# Nanobody mutations against a DUF6894 domain-containing protein

The target is a DUF6894 domain-containing protein from Methylobacterium.

Target sequence: MPRFFIDSNDDEFHLRDEEGQEFPDAMAARDAAMMMLPDMAREKIPDGDSRRFCVTVRDQSGTTLYTADLILKGEWKHVGSPSR

Starting nanobody, numbered sequentially along the chain: QVKLEESGGGSVQAGGSLRLSCAASGHIDDDVLYGWFRQVPGKEREGVARIRSDDGYTWYADSVRDRFTISQDNAKNTVYLQMNSLKLEDTAIYYCTLLQRKRGKGYIYEYVWGQGTQVTVSS

Co-folded model of the target and the binder:
């Protein structure tokens, strides 16, 4: 089975996968990467109003095959927005 | 450690049906991805179906859509594959899989594989 590398980033911590894992194909690797996103989000939300969670699948040559982003953007409406 | 045990494989005529079962034992997280892969000798394993244990969301390969149904019994940590309208090209070794978070590796997920069960479709 081919080897893939799954990196993750939650705006504070970047984990570069140097070991890799064997998967039958890139879809299986993509599924493994996608399962990480809810866990990352659960650990950091509700810390702050803006945050990006990102996972990346790379092959053995270092080519990025898949990326997925989960983006939080919160905004107060008419509260805490001073005007001049 | 997690172990997967498949059952229900066998021989059947084209157009027939089989039901595969996979019992998972060991520590199973609340939210995992169960799946079935199949392998024809000399080829790589290919994804057939998957089901997310938390919400029951399913995915099927185009080649089996509307003929195969994946389902689960979370109380028994068991996943099933109902295979209807079987074709000669469905002949393969079928592997059960479980994708869950690896202990002690941050957010890293890994597949656990069963031993496989043979399905043979004849005309």
């Amino acid at each position: 089975m081919p080897r893939f590398f799954i990196d993750s980033n939650d705006d504070e911590f970047h984990l570069r996968d140097e070991e890799g894992q064997e998967f039958p194909d890139a879809m299986a690797a993509r599924d493994a990467a996608m399962m990480m996103l809810p866990d990352m989000a659960r650990e950091k939300i509700p810390d702050g109003d803006s945050r990006r969670f990102c996972v990346t699948v790379r092959d053995q040559s270092g080519t990025t095959l898949y990326t997925a982003d989960l983006i939080l953007k919160g905004e107060w409406k008419h509260v805490g927005s001073p005007s001049r | 450690q997690v172990k997967l045990e498949e059952s229900g494989g066998g021989s059947v005529q084209a157009g027939g049906s089989l039901r595969l079962s996979c019992a998972a034992s060991g520590h199973i997280d609340d939210d995992v991805l169960y799946g079935w892969f199949r392998q024809v000798p000399g080829k790589e394993r290919e994804g057939v179906a998957r089901i997310r244990s938390d919400d029951g969301y399913t995915w099927y390969a185009d080649s089996v859509r509307d003929r195969f149904t994946i389902s689960q019994d979370n109380a028994k940590n068991t996943v099933y594959l109902q295979m209807n309208s079987l074709k000669l090209e469905d002949t393969a070794i079928y592997y059960c899989t479980l994708l869950q978070r690896k202990r002690g590796k941050g957010y890293i997920y890994e597949y656990v594989w069963g031993q496989g069960t043979q399905v043979t479709v004849s005309s």

All structures and effects on binding described here are computed predictions, not measurements.

## Y107D

Binder Y107, in CDR3, lies against target M36, D39, M40 and E43 and hydrogen-bonds to E43. With Y107D present, the binder's hold on the target is predicted to loosen. The aspartate loses these contacts and sits near the target's D39 and E43, which probably repel it. The starting design remains the running best.

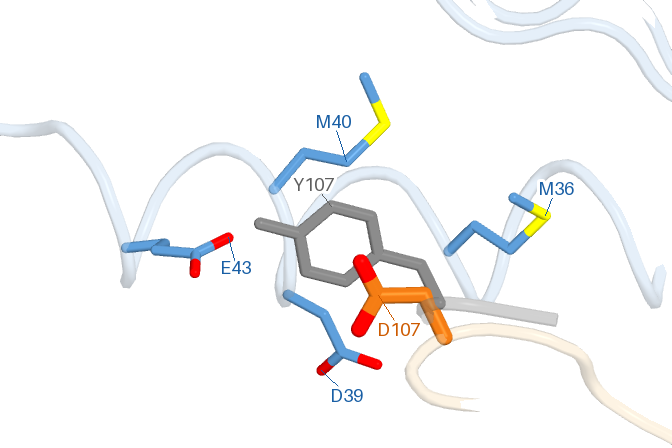
Y107D beside target M36, D39, M40 and E43, with the old side chain gray, the new one orange and target residues blue. In every panel, a dashed line is a polar contact in that particular model; the text follows the consensus of the predictions, so the two can differ.

## Y109A

Binder Y109, also in CDR3, rests on target A32, M35, M36 and D39, hydrogen-bonding to D39 and, through its backbone, to Q21. Y109A greatly weakens predicted binding. Alanine keeps the backbone bond and touches A32 and M35, but no longer reaches M36 or D39. Binder R101 settles against D39, apparently without making up for the missing ring and hydroxyl.

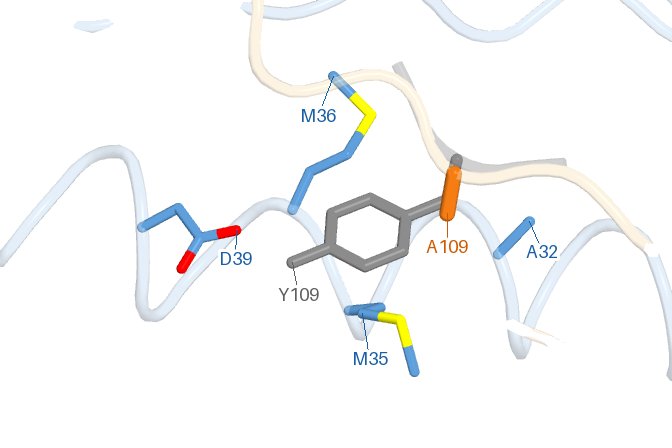
Y109A with target A32, M35, M36 and D39.

## R50Y

Binder R50, in CDR2, leans on target D31 and forms a salt bridge with it, close to the like charge of target R30. For R50Y, modelled binding is far worse. No reliable complex emerges, and the loss of the salt bridge is a likely cause.

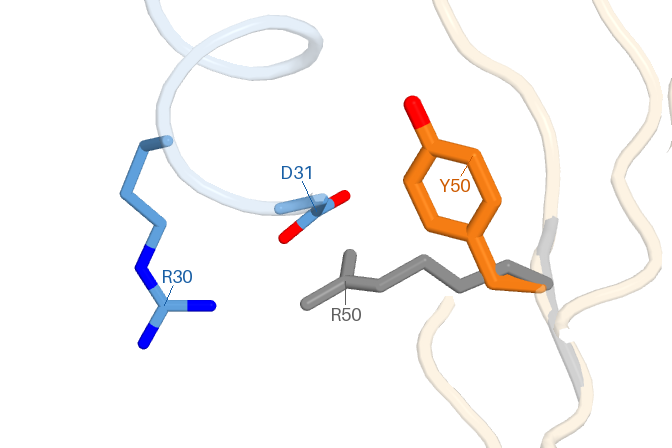
R50Y, laid onto the earlier pose, with target R30 and D31.

## E110Y

Binder E110, in CDR3, only grazes target Q21. It would seem that E110Y leaves predicted affinity lower. The tyrosine makes no more contact than the glutamate did. Elsewhere the binder's own D31 comes near target D39, an unfavorable pairing that may contribute.

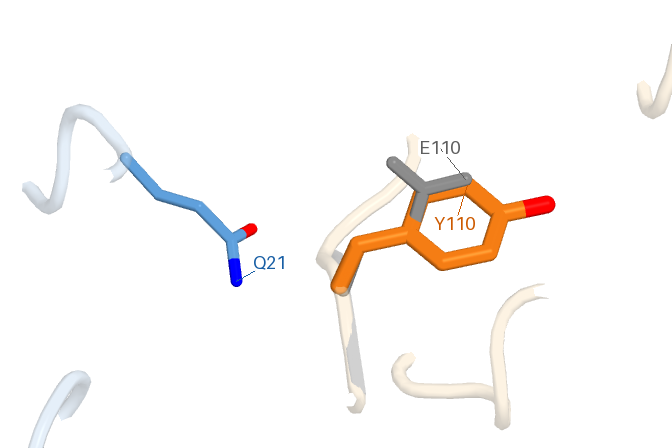
E110Y with target Q21.

## L99Y

Binder L99, in CDR3, nestles against D31 and A32 of a target helix. With L99Y in place, the predicted hold loosens sharply. The binder finds no dependable placement, perhaps because a rigid aromatic ring is too large for the space leucine fills.

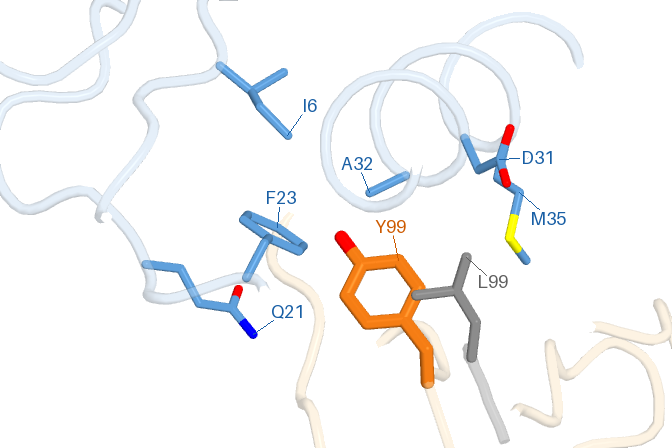
L99Y with target I6, Q21, F23, D31, A32 and M35.

## R50D

R50D reverses the charge of the binder residue that pairs with target D31. The mutation severely weakens computed binding, and the pose becomes uncertain. Although an acid might seem suited to nearby target R30, this result and R50Y both suggest that the pairing with D31 matters more.

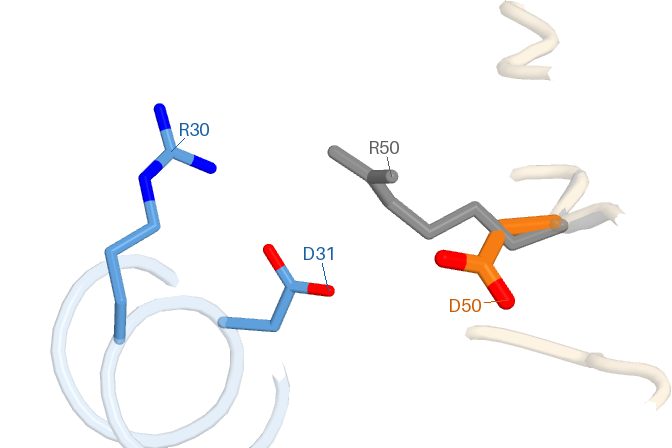
R50D, laid onto the earlier pose, with target R30 and D31.

## I108V

Binder I108, between the two contacting tyrosines at 107 and 109, brushes target Q21. For I108V, predicted binding improves. Valine, one methyl group smaller, touches Q21 just as lightly, so the contacts do not explain the gain. I108V is carried forward in the running best.

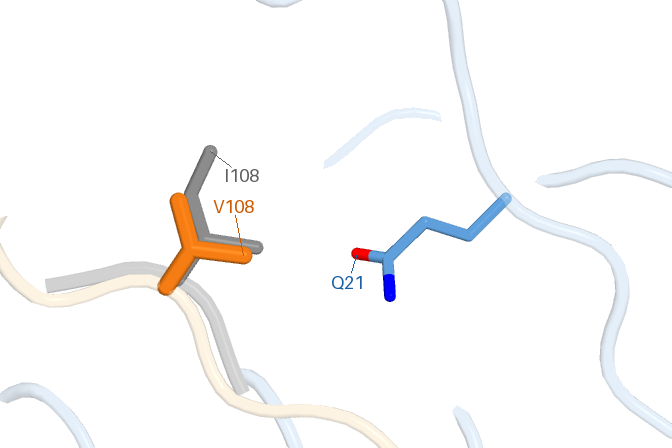
I108V with target Q21.

## L33K/L99W

Binder L33, in CDR1, rests on target D31, while binder L99 meets both D31 and A32. L33K/L99W appears to leave predicted affinity far lower, with no trustworthy complex. Tryptophan may crowd position 99, as tyrosine seemed to, but its effect cannot be separated from that of the lysine.

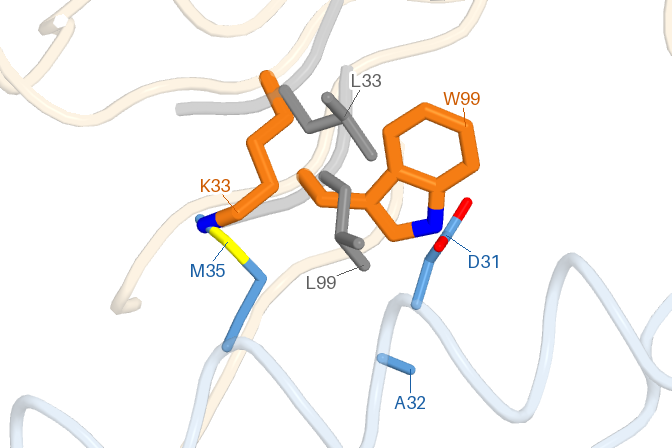
L33K/L99W, laid onto the earlier pose, with target D31, A32 and M35.

## K105R/Y111N

In the binder's CDR3, K105 has no lasting target contact, whereas Y111 lies on target F23 and A28 and hydrogen-bonds to the A28 backbone. With K105R/Y111N present, the hold is expected to loosen greatly. The binder's position can no longer be assigned with confidence. Losing the tyrosine is the likelier cause, although this design does not isolate it.

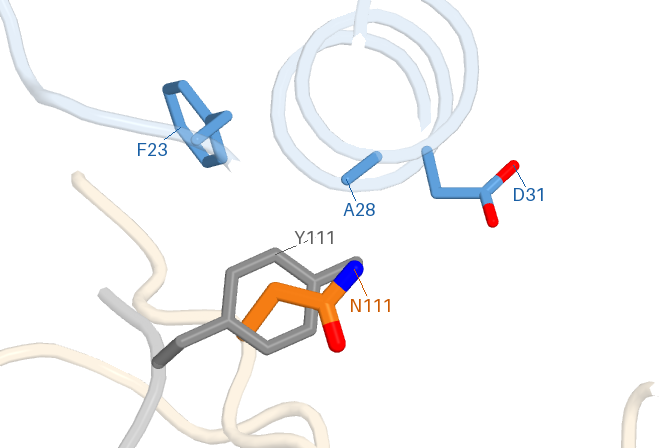
Y111N with target F23, A28 and D31.

## Y111L

Y111L replaces the same binder tyrosine, the partner of target F23 and A28, this time alone. It strongly weakens predicted binding, and again no convincing complex forms. A nonpolar side chain is apparently not enough: the site seems to need the ring, the hydroxyl or both.

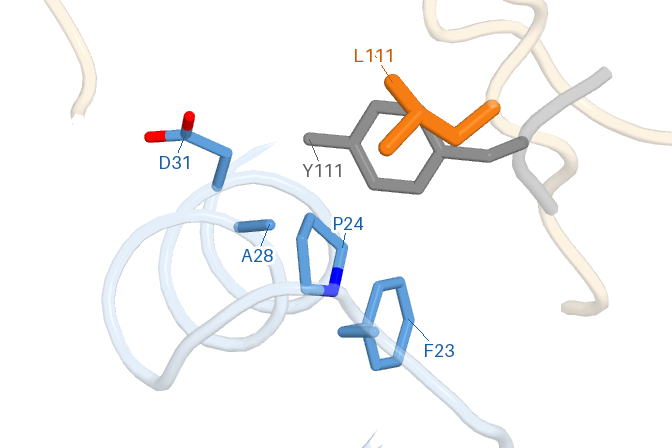
Y111L with target F23, P24, A28 and D31.

## Y109S

Y109S puts a small polar residue where the binder's tyrosine spans target A32, M35, M36 and D39. Modelled binding worsens greatly, and the pose is unresolved. Serine has a hydroxyl, but is probably too short to carry it to D39 or to cover the methionines.

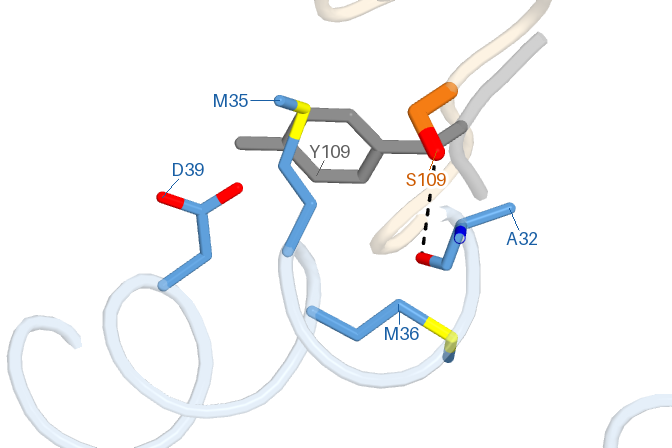
Y109S with target A32, M35, M36 and D39.

## Y109L

Y109L offers that stretch of target helix, from A32 to D39, a sizeable aliphatic side chain in place of the binder's tyrosine. Predicted affinity would seem to be far lower, with no reliable docking. Together with alanine and serine, this suggests that the position depends on tyrosine's combination of a flat surface and a distant hydrogen-bonding tip.

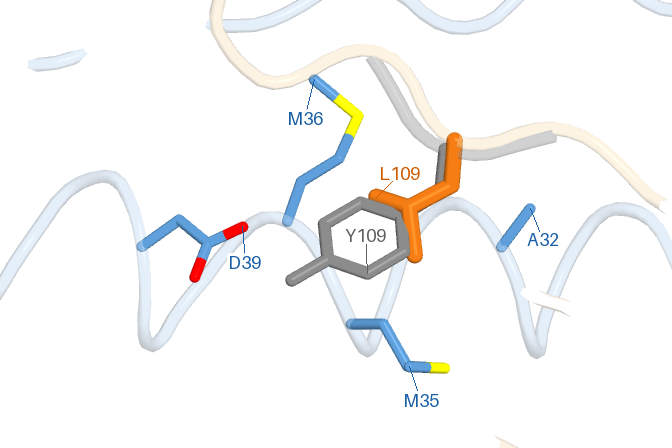
Y109L with target A32, M35, M36 and D39.

## D31K

The binder's own D31, in CDR1, makes only glancing contact with target M35. Provided D31K is present, the predicted hold on the target tightens. The lysine forms a salt bridge with target D39 and a hydrogen bond to the M35 backbone, and binder L33 now also rests on M35. Exchanging an acid for a long basic side chain probably suits this acidic end of the helix. D31K joins I108V in the running best.

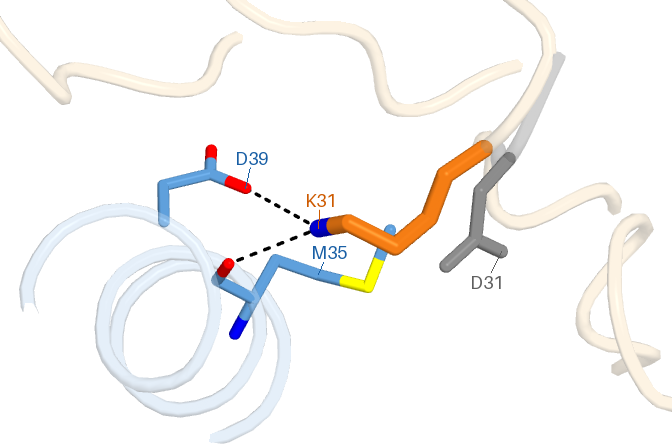
Binder mutation D31K with target M35 and D39.

## Y107R/Y109G

Binder Y107 and Y109 together cover the target helix from A32 to E43, hydrogen-bonding to E43 and D39 respectively. Y107R/Y109G weakens computed binding by a wide margin. The pose shifts, leaving the arginine just skimming target M36 and the glycine bonded backbone to backbone with A32. Binder V108 meets target I6 and A32, and binder W59 meets M27, but K31 loses both its bonds and L33 leaves M35. Removing both rings probably costs more than the new contacts return, though the share of each mutation is unknown.

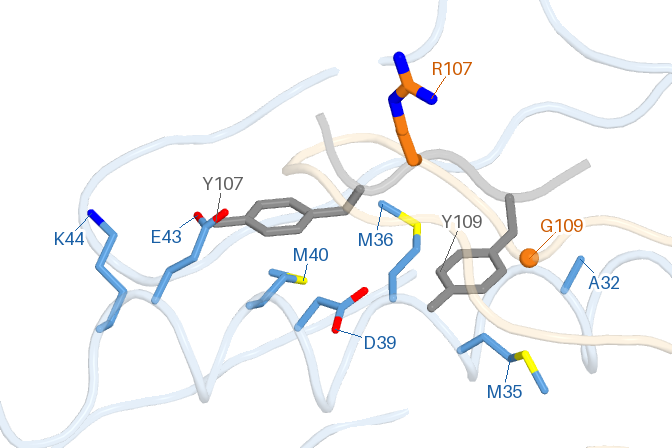
Y107R/Y109G with target A32, M35, M36, D39, M40, E43 and K44.

## R101G

Binder R101, in CDR3, lies against target D39 and forms salt bridges with D39 and E43. In the case of R101G, predicted binding is much worse. Glycine makes no stable contact, and a new contact between binder K31 and target M35 does not compensate. The lost charge pairs are the likely reason, perhaps along with a more flexible loop.

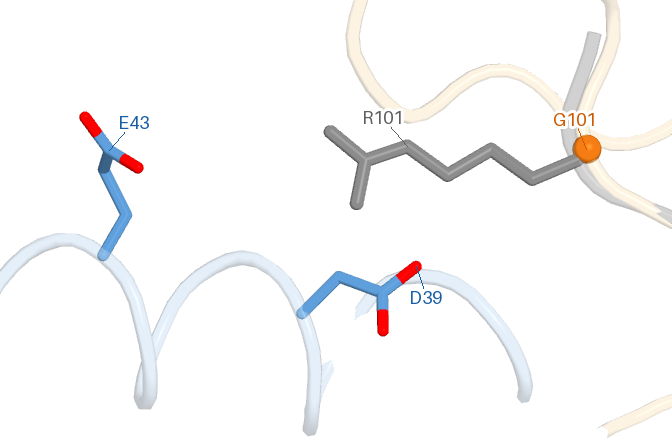
R101G with target D39 and E43.

## R50K/E110D

In the running best, binder R50 touches target M27 and D31 and keeps its salt bridge with D31, while binder E110 grazes Q21. It would seem that R50K/E110D leaves predicted affinity higher. The lysine gives up M27 but retains the salt bridge, still near target R30, and the shorter aspartate gains a hydrogen bond to Q21. Preserving both charges while adding a bond may explain the gain, but neither mutation can be credited alone. Both are carried into the running best.

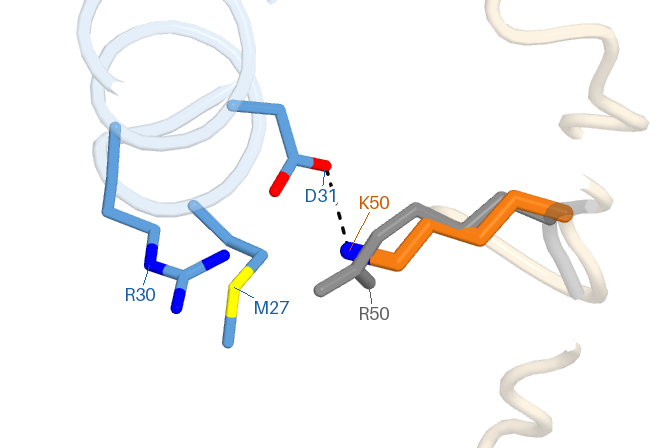
R50K with target M27, R30 and D31.

## Y57K/K105G

Binder Y57, in CDR2, has no persistent target contact, and binder K105 lightly touches target E19. With Y57K/K105G present, the modelled hold loosens. Neither new residue engages the target, and binder L33 loses its contact with M35. The effect may be indirect, and the contacts do not show which mutation is responsible.

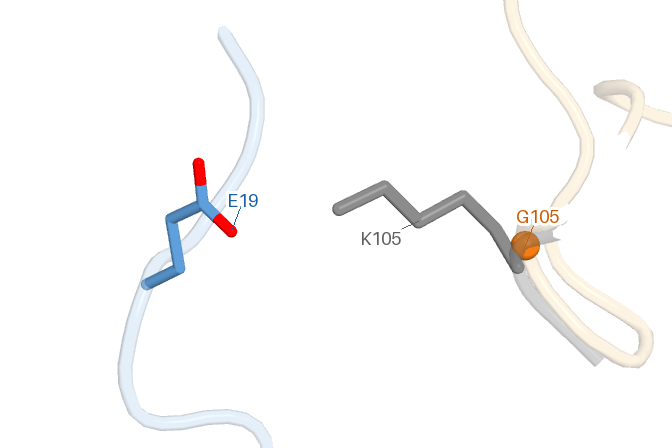
K105G with target E19.

## R52M/D54I

In the binder's CDR2, R52 brushes target M35 and D54 makes no steady contact. R52M/D54I leaves predicted binding about unchanged. The methionine settles against M35 and the isoleucine stays clear of the target, while binder R101 and Y107 lose their polar bonds to E43. The gain and losses may cancel, and the running best is retained.

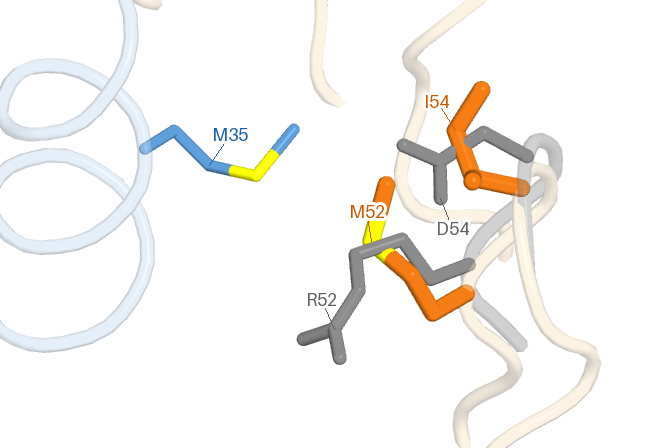
R52M/D54I with target M35.

## L33I

Binder L33 lies against both D31 and M35 of the target. For L33I, computed binding worsens. Isoleucine keeps only M35, binder K31 loses its bonds to M35 and D39, and binder K50 fits less closely against target D31. Branching nearer the backbone probably disturbs these neighbors, so the mutation is not kept.

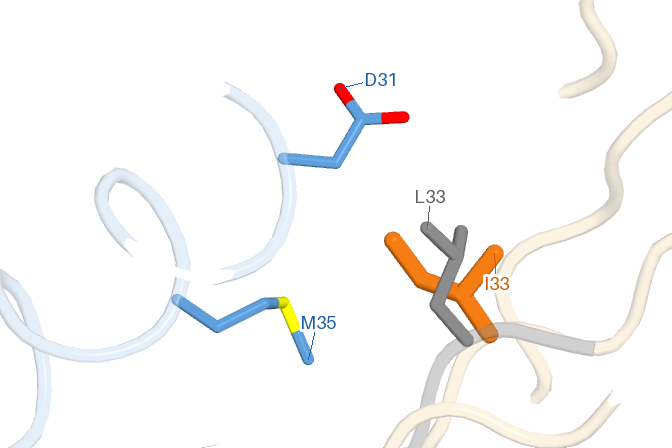
L33I with target D31 and M35.

## The final design

The best design overall carries D31K/R50K/I108V/E110D. It has a confidently modelled interface and is predicted to bind far better than the starting nanobody.

Final sequence: QVKLEESGGGSVQAGGSLRLSCAASGHIDDKVLYGWFRQVPGKEREGVAKIRSDDGYTWYADSVRDRFTISQDNAKNTVYLQMNSLKLEDTAIYYCTLLQRKRGKGYVYDYVWGQGTQVTVSS

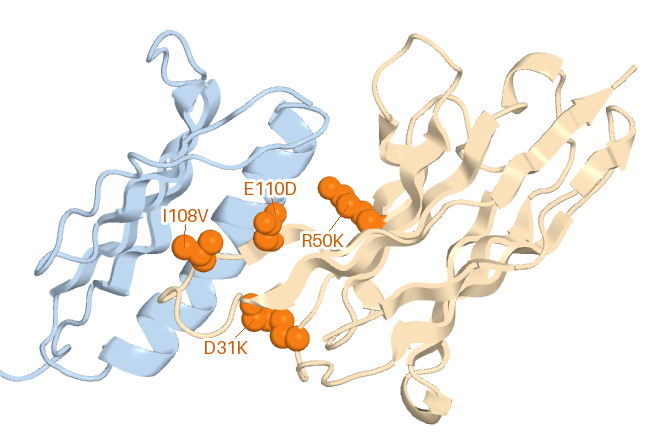
The whole final complex, with the target pale blue, the binder pale orange and the side chains that differ from the start as orange spheres.

## What the target wants from a binder

The predictions favor tyrosines at binder positions 107, 109 and 111. Each combines close contact with a hydrogen bond: Y107 covers target M36 and M40 and bonds to E43, Y109 covers A32, M35 and M36 and bonds to D39, and Y111 covers F23 and bonds to the A28 backbone. Framework residues F37, R45 and W113 also contact target P24, but are untested.

They also favor positive charges opposite the target's acids, with binder K31 at D39, R101 at D39 and E43, and lysine or arginine at position 50 facing target D31. Leucine suits binder positions 33 and 99, against the helix from D31 to M35. Near target Q21, valine is preferred to isoleucine at 108, for no evident reason, and aspartate at 110 adds a hydrogen bond, though it is tested only alongside R50K.

The predictions argue against acids at binder positions 31, 50 and 107, smaller substitutes for the three tyrosines, aromatic bulk at 99, tyrosine at 50 or 110, glycine at 101 and isoleucine at 33. Extra nonpolar contact with target M35, from position 52, brings no net predicted benefit in the one design that tries it.